Researcher: The target is Pleckstrin homology-like domain family A member 2.

Target sequence: MRSPGEVLREGELEKRSDSLLQVWKKKRGVLTTDRLRLFPTGPGARPKELRFHSILKVDCVERTGKYVYFTIVTTDRKEIDFRCAGESYWNASITLALIDFQNRRAMQDFRSRRERAAAAAAAAAAAAAAEQEPEAGPGGQP

Starting minibinder sequence: MSEEELRIAEEELEEALKEVKEENREPGREFFRRIFKNYVRNVGMSPREAREKALKEMLDVAREP

Folding the sequences together gives this model.
């Protein structure tokens, strides 16, 4: 049974460095039901996490004979460039996991909005009922 | 996905939304559009299959107690 955080696959892919040199660096990727973790291959560096909550899409940019290049676009519009061996299918794996996450989130969001709308309707009905009580007129007391 | 398939999906969506409470129609519309697009563009589902599945899922949620 799939549970939150379950590991779907792991293996190697490359991420373009954020530095001015923009070199490709190997990462050990761990893909779960809700994020992609990127472990460096060198000593002393901490892993980076890309939570699906913060990912807008995965764009396949180019396929050459050896590599598939793809970009993860975050919800704050950052672009993170990757490449992987074509037979590894990392872009497809990440895309399918992201879609599953997004659909599960969309369903939960719809349910929550229904519940909030029902609560708001109940509150409005209660407020309207309170307004139906007779008001003292402006006609002053004798 | 063709302009015709998009039009069919939107027409069927609006028809289905008639049985959804007014306050839930915009959320339901947003839900349908997100998952319909994912099914077609990212899963590779046919537009017909995608809209049928997305409409069913939207209505199932809308009909929950």
């Amino acid at each position: 049974m799939r549970s939150p955080g379950e590991v779907l696959r792991e293996g190697e892919l490359e991420k373009r460095s954020d530095s001015l040199l923009q070199v490709w660096k190997k990462k050990r990727g761990v893909l779960t039901t809700d994020r992609l973790r990127l472990f460096p291959t060198g000593p002393g560096a901490r892993p980076k996490e890309l939570r699906f909550h913060s990912i807008l899409k995965v764009d396949c940019v180019e396929r050459t004979g050896k590599y598939v290049y793809f970009t993860i676009v975050t919800t704050d519009r950052k672009e993170i460039d990757f490449r992987c061996a074509g037979e590894s299918y990392w872009n497809a794996s990440i895309t399918l996991a992201l879609i599953d996450f997004q659909n599960r989130r969309a369903m939960q969001d719809f349910r929550s909005r229904r519940e909030r709308a029902a609560a708001a309707a109940a509150a409005a009905a209660a407020a309207a009922a309170a307004e139906q009580e007779p008001e003292a007129g402006p006609g002053g007391q004798p | 996905m063709s302009e015709e398939e998009l039009r069919i999906a939107e027409e069927e969506l609006e028809e289905a939304l008639k049985e959804v409470k007014e306050e839930n129609r915009e959320p339901g519309r947003e839900f349908f559009r997100r998952i319909f697009k994912n099914y077609v563009r990212n899963v590779g589902m046919s537009p017909r299959e995608a809209r049928e599945k997305a409409l069913k899922e939207m209505l199932d949620v809308a009909r929950e107690p």

Modeller: All structures and binding outcomes here are computed predictions, not measurements.

Researcher: Does Tyr39Ser in the binder weaken binding?

Modeller: No, predicted binding looks about the same. Tyr39, in helix 2, only grazes the target's Asn103, and the smaller serine makes no steady contact. Elsewhere, binder Arg34 loses its salt bridge to target Asp109, and binder Asn38 its hydrogen bond to target Gln102, with little apparent cost. The starting design remains the template, the best so far and the basis for the next replacement.

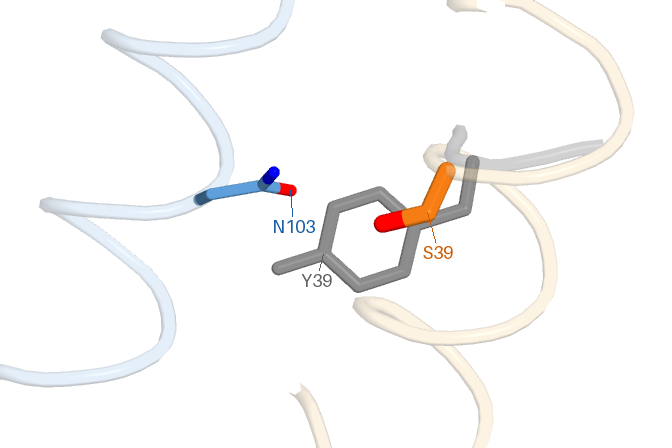
Tyr39Ser beside target Asn103, with the old side chain gray, the new one orange and the target's residues blue. Only one of the repeated predictions is pictured each time, with dashes for its possible hydrogen bonds; the text goes by what most predictions agree on, which may be fewer bonds.

Researcher: What effect does Glu30Asp have on affinity for the target?

Modeller: Predicted affinity increases. At this helix 2 position, both glutamate and aspartate form a salt bridge with the target's Arg113. Aspartate carries the same charge on a side chain one methylene shorter, so it may give up less freedom on pairing, though the contacts alone don't explain the gain. Asp30 joins the template.

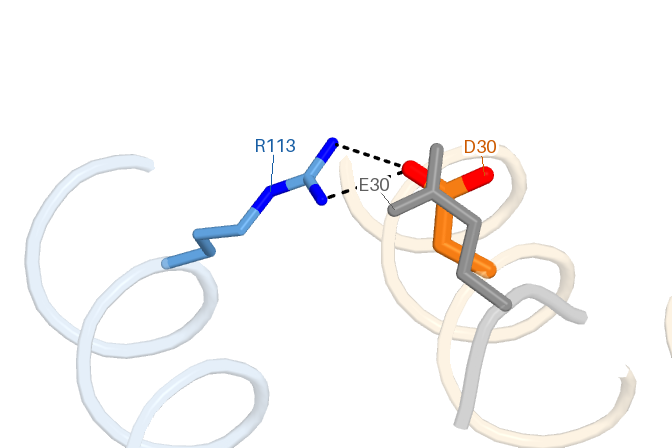
Glu30Asp with the target's Arg113.

Researcher: Does Phe31Ile + Asn42Phe sacrifice binding strength?

Modeller: Yes, a great deal of predicted strength is lost, and the binder can no longer be placed with confidence. In the template, Phe31 in helix 2 rests against the target's Ala106, Met107 and Phe110, while the loop residue Asn42 meets target Ile99. A branched isoleucine may cover that nonpolar patch less well than a broad ring, but the added bulk at 42 could also be responsible. Neither replacement is kept.

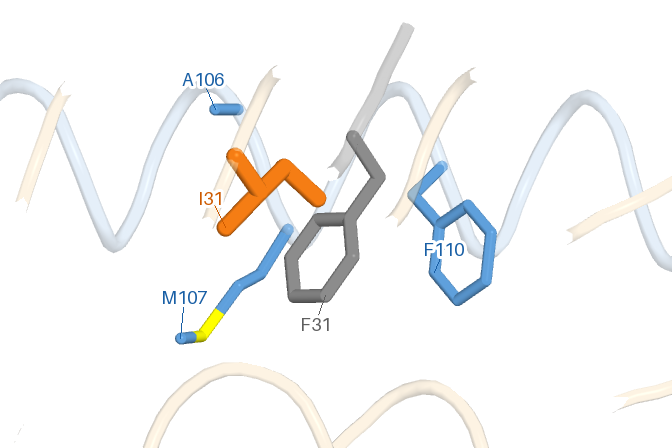
Phe31Ile with the target's Ala106, Met107 and Phe110.

Researcher: Is the Gly28Asn design an improvement in binding?

Modeller: No, it is predicted to be a large regression. Gly28 in helix 2 just brushes the target's Phe110, and with asparagine there is no reliable model of the complex. A polar amide is probably too large for that space, or poorly matched to the aromatic ring beside it. The template keeps Gly28.

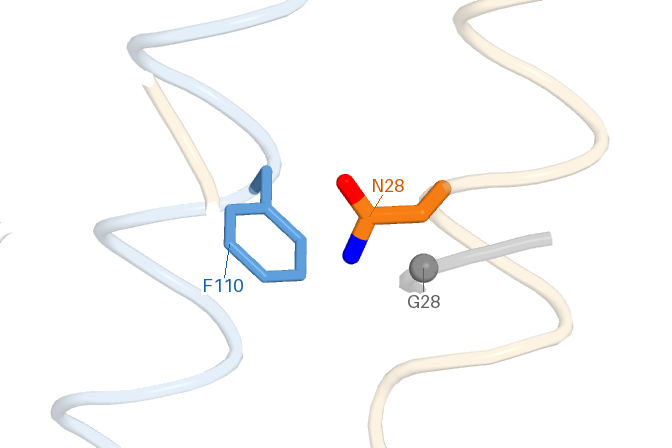
Gly28Asn next to the target's Phe110.

Researcher: How would Pro27Arg change the interaction with the target?

Modeller: It would weaken it sharply, by the predictions. Pro27 in helix 2 lays its compact ring against the target's Phe110 and Arg113, whereas the arginine design finds no convincing placement. Arginine would put a long, positive side chain near the target's Arg113 and Arg114, so repulsion and lost packing are both plausible causes. Pro27 stays.

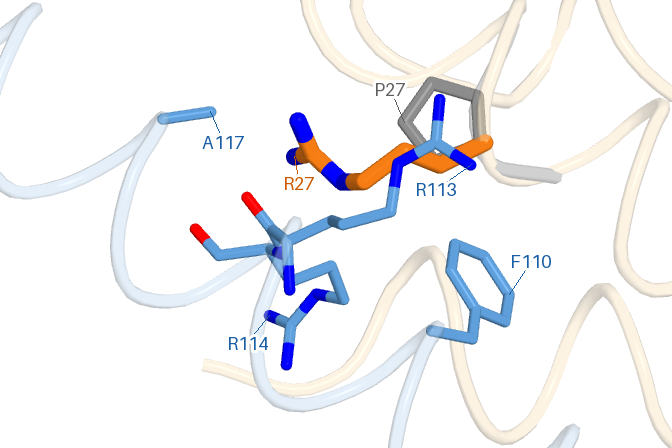
Pro27Arg laid onto the earlier design's pose, with target Phe110, Arg113, Arg114 and Ala117.

Researcher: If we make Ala62Leu, do we lose affinity?

Modeller: Yes, computed affinity falls steeply. Ala62 in helix 3 makes only glancing contact with the target's Phe110 and Arg114. Leucine offers more hydrophobic surface, yet it leaves the binding geometry uncertain, which suggests there is little room beyond a methyl group. The template retains alanine.

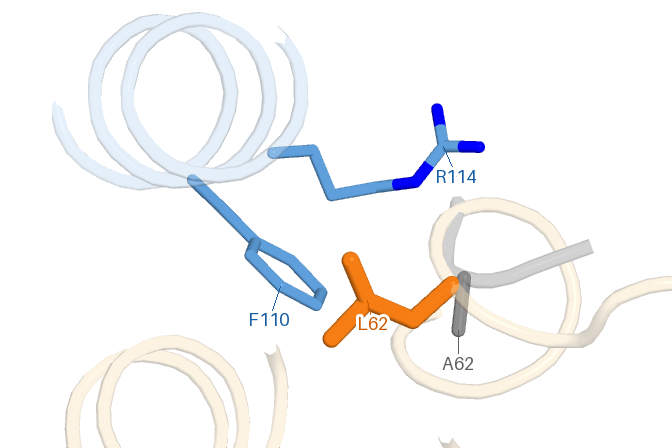
Ala62Leu superimposed on the earlier design's pose, beside target Phe110 and Arg114.

Researcher: Does Glu64Asp weaken binding?

Modeller: Yes, predicted binding is much weaker. Glu64, in the loop at the binder's C-terminus, forms a salt bridge with target Arg111 and a backbone hydrogen bond to target Arg114. Aspartate keeps both, so the contacts don't account for the drop. The replacement is not carried forward.

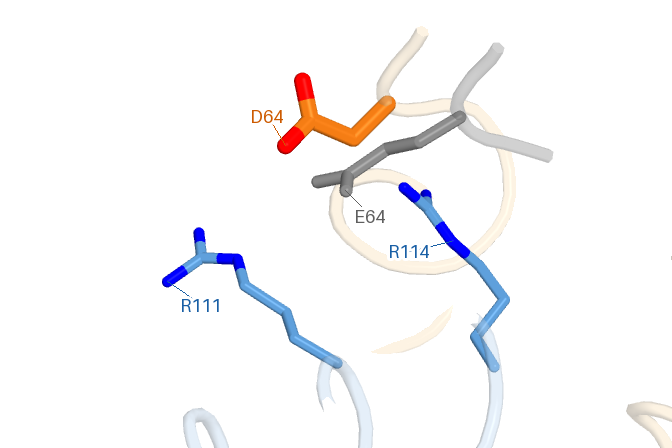
Glu64Asp with the target's Arg111 and Arg114.

Researcher: Evaluate the effect of Val43Tyr on affinity.

Modeller: There is no discernible effect on predicted affinity. Val43, in the loop after helix 2, sits against the target's Ile99. The larger tyrosine keeps that contact and also reaches target Leu96, so a ring seems to fit here, but the wider coverage brings no clear benefit. The template is unchanged.

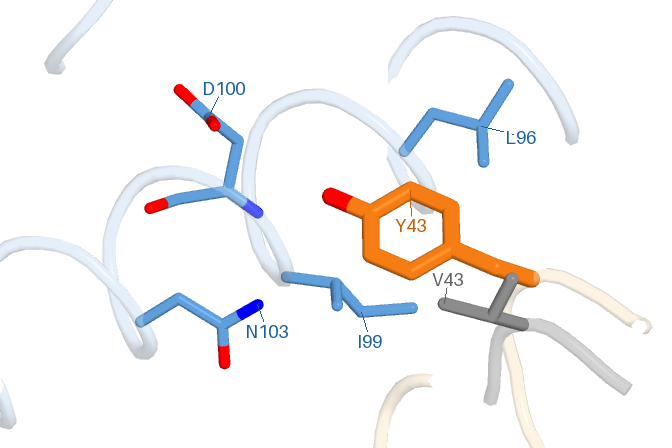
Val43Tyr with the target's Leu96, Ile99, Asp100 and Asn103.

Researcher: Does Phe31Tyr sacrifice binding strength?

Modeller: No, modelled strength improves. Tyrosine covers the same target residues as phenylalanine, namely Ala106, Met107 and Phe110, and the binder's Ala62 now settles against Phe110 as well. The ring preserves the nonpolar packing, and the added hydroxyl may subtly shift how the helices sit, although it shows no hydrogen bond to the target. Tyr31 joins Asp30 in the template.

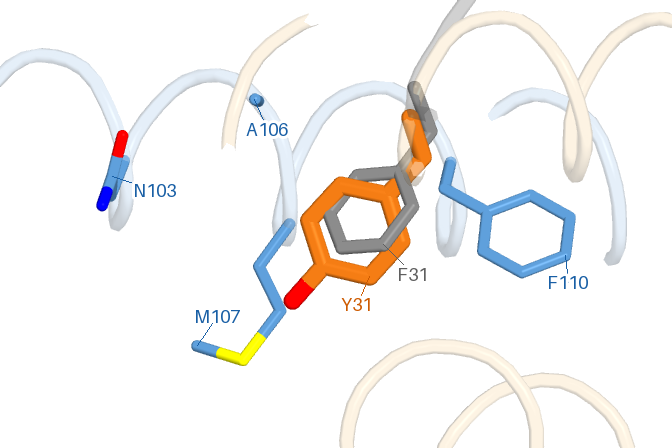
Phe31Tyr with the target's Asn103, Ala106, Met107 and Phe110.

Researcher: Does Lys21Pro + Asn38Leu represent an improvement?

Modeller: No, the prediction is a severe regression, with no dependable bound arrangement. Lys21 lies in a loop and has no steady target contact. Asn38 in helix 2 touches target Ile99 and, in this template, hydrogen-bonds to target Asn103. Leucine's side chain cannot make that bond, while proline could distort the loop, and the two effects can't be separated. Both replacements are dropped.

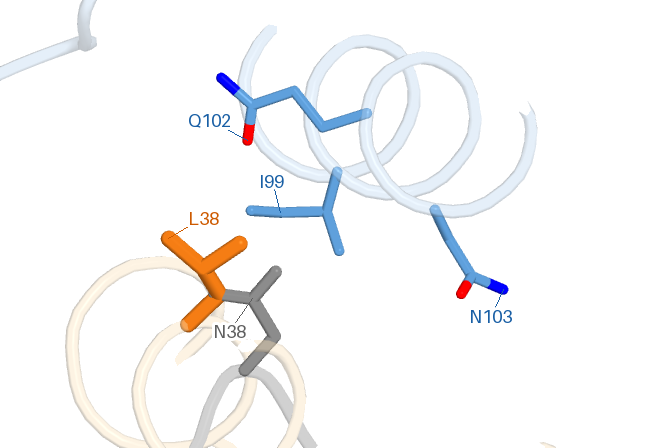
Asn38Leu with the target's Ile99, Gln102 and Asn103.

Researcher: How would Asn24Tyr change the interaction?

Modeller: It likely wouldn't change its predicted strength. Asn24, early in helix 2, lies against the target's Arg114, and tyrosine extends that contact to target Ala117 and Ala118. Meanwhile binder Ala62 loses a backbone hydrogen bond that it makes to Arg114 in the template, so gain and loss may cancel. Asn24 stays.

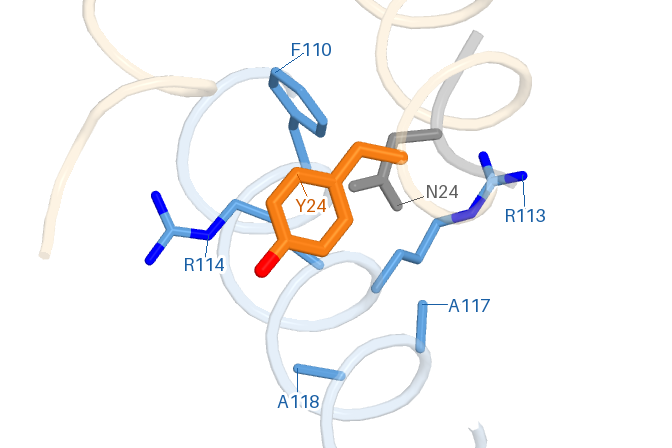
Asn24Tyr with the target's Phe110, Arg113, Arg114, Ala117 and Ala118.

Researcher: If we make Gly28Ala + Val43Pro, do we lose affinity?

Modeller: No, we are predicted to gain it. Ala28 packs against the target's Phe110, which glycine only skimmed, while Pro43 gives up valine's contact with target Ile99. The neighbouring contacts rearrange: binder Tyr39 and Arg41 take over from Asn38 and Asn42 on Ile99, and Arg41 hydrogen-bonds to target Gln102. Binder Asn24 also loses its packing against target Arg114.

Alanine may fill a small gap and steady the helix, and proline may reshape the loop, but neither can be credited alone. Both enter the template.

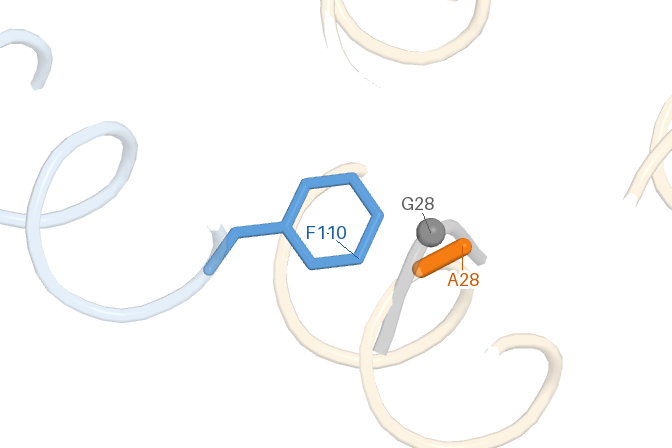
Gly28Ala next to the target's Phe110.

Researcher: On this template, does Glu64Asp weaken binding?

Modeller: No, this time predicted binding looks largely unaffected. Aspartate loses both of glutamate's links to the target, the salt bridge to Arg111 and the backbone hydrogen bond to Arg114. Binder Ala62 also loses its backbone bond to Arg114, while binder Asn24 regains contact with that arginine.

The contacts don't explain why this replacement is costly on the earlier template and tolerated here, but its effect seems to depend on the rest of the binder. The template keeps Glu64.

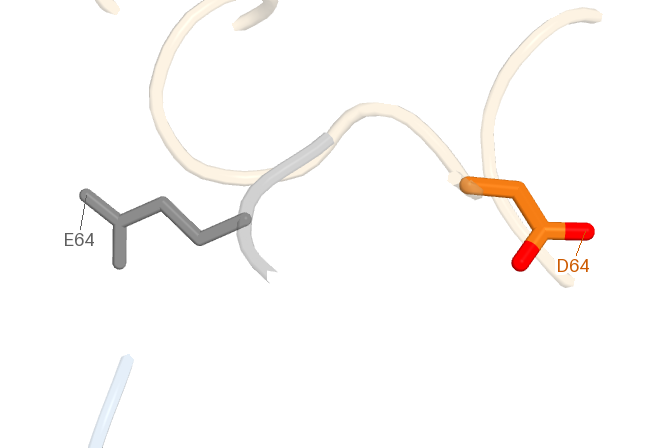
Glu64Asp with the old binder laid onto the new pose and no target residue near enough to be drawn.

Researcher: What is the effect of Ala62Gln on affinity?

Modeller: Expected affinity decreases greatly. In the template, Ala62 nestles against the target's Phe110 and makes a backbone hydrogen bond to target Arg114. With glutamine, the binder has no trustworthy position on the target. Since polar glutamine and nonpolar leucine both fare badly, size is the likelier problem. Ala62 is retained.

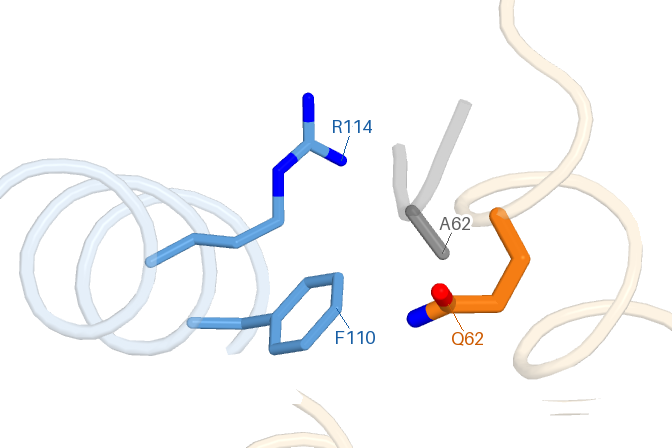
Ala62Gln with the target's Phe110 and Arg114.

Researcher: Does Tyr31Ser + Glu64Tyr sacrifice binding strength?

Modeller: Yes, predicted strength drops heavily, and the complex becomes too uncertain to assign contacts. Serine removes the ring that spans target Ala106, Met107 and Phe110, and tyrosine at 64 removes the charge that pairs with target Arg111. I suspect the missing ring, because this template tolerates losing that salt bridge with Asp64, but the pair doesn't isolate it. Neither replacement is adopted.

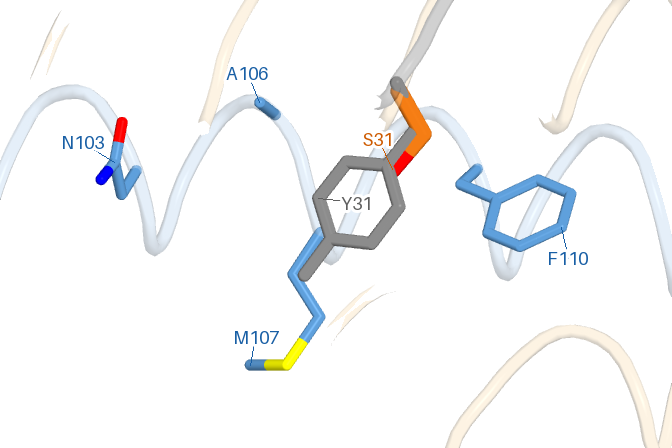
Tyr31Ser laid onto the earlier design's pose, with target Asn103, Ala106, Met107 and Phe110.

Researcher: Is the Glu26Gln + Ala62Val design an improvement?

Modeller: No, it is a major regression in modelled binding, and no clear docking position emerges. Glu26 in helix 2 only lightly touches the target's Arg113, though neutralising it could reduce attraction to that basic surface. Valine adds a branch where Ala62 fits against target Phe110 and Arg114. Crowding would agree with the leucine and glutamine results, but Gln26 may contribute too. The template stands.

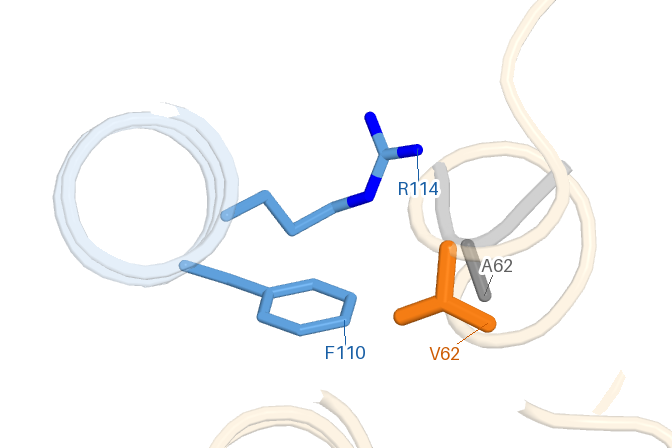
Ala62Val superimposed on the earlier design's pose, beside target Phe110 and Arg114.

Researcher: How would Asn38Ile change the interaction with the target?

Modeller: It is predicted to weaken it greatly. Asn38 hydrogen-bonds to the target's Asn103 in the template, while the isoleucine design cannot be reliably positioned. Isoleucine has no amide to offer that polar partner. Together with the earlier design containing Leu38, this suggests that a hydrophobic side chain is a poor match here. Asn38 stays.

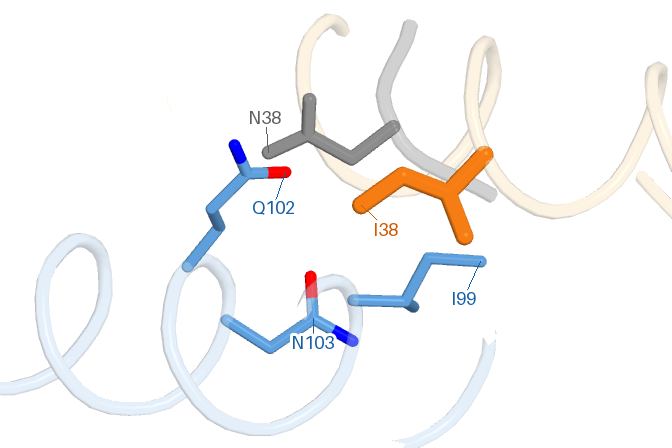
Asn38Ile with the target's Ile99, Gln102 and Asn103.

Researcher: Which design is best overall?

Modeller: The template carrying Gly28Ala + Glu30Asp + Phe31Tyr + Val43Pro. It is predicted to bind far better than the starting design, and its interface is modelled with confidence.

Final sequence: MSEEELRIAEEELEEALKEVKEENREPARDYFRRIFKNYVRNPGMSPREAREKALKEMLDVAREP

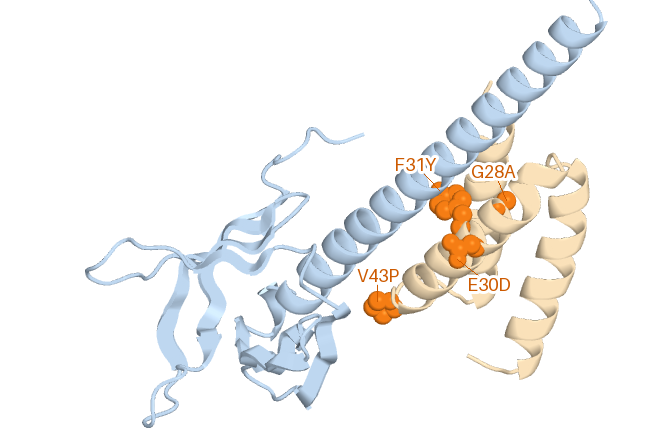
The whole final complex, with the target pale blue, the binder pale orange and the side chains that differ from the start as orange spheres.

Researcher: What does this target want from a binder?

Modeller: The predictions favor a close fit around the helical patch formed by target Ala106, Met107 and Phe110. On the binder, that means an aromatic ring at 31, with tyrosine ahead of phenylalanine, and compact nonpolar residues around it: Pro27, Ala28, Val61 and Ala62.

They also favor matched polar partners around that patch. Binder Asp30 pairs with target Arg113 and does better than glutamate, and binder Asn38 offers an amide to target Asn103. The final model includes salt bridges from binder Arg34 to target Asp109 and from binder Glu64 to target Arg111, though each is lost in one design at little apparent cost. Target Arg114 makes backbone hydrogen bonds with binder residues 61, 62 and 64. At the other end, binder Tyr39 and Arg41 cover target Ile99, and loop position 43 appears permissive, with proline's benefit seen only alongside Ala28.

The predictions argue against side chains larger than alanine at binder position 62, asparagine at 28, arginine at 27 and branched hydrophobic residues at 38. Removing the ring at 31 also looks risky, although that evidence comes from paired replacements. Glutamate is the safer choice at 64, where aspartate is neutral or very costly depending on the template.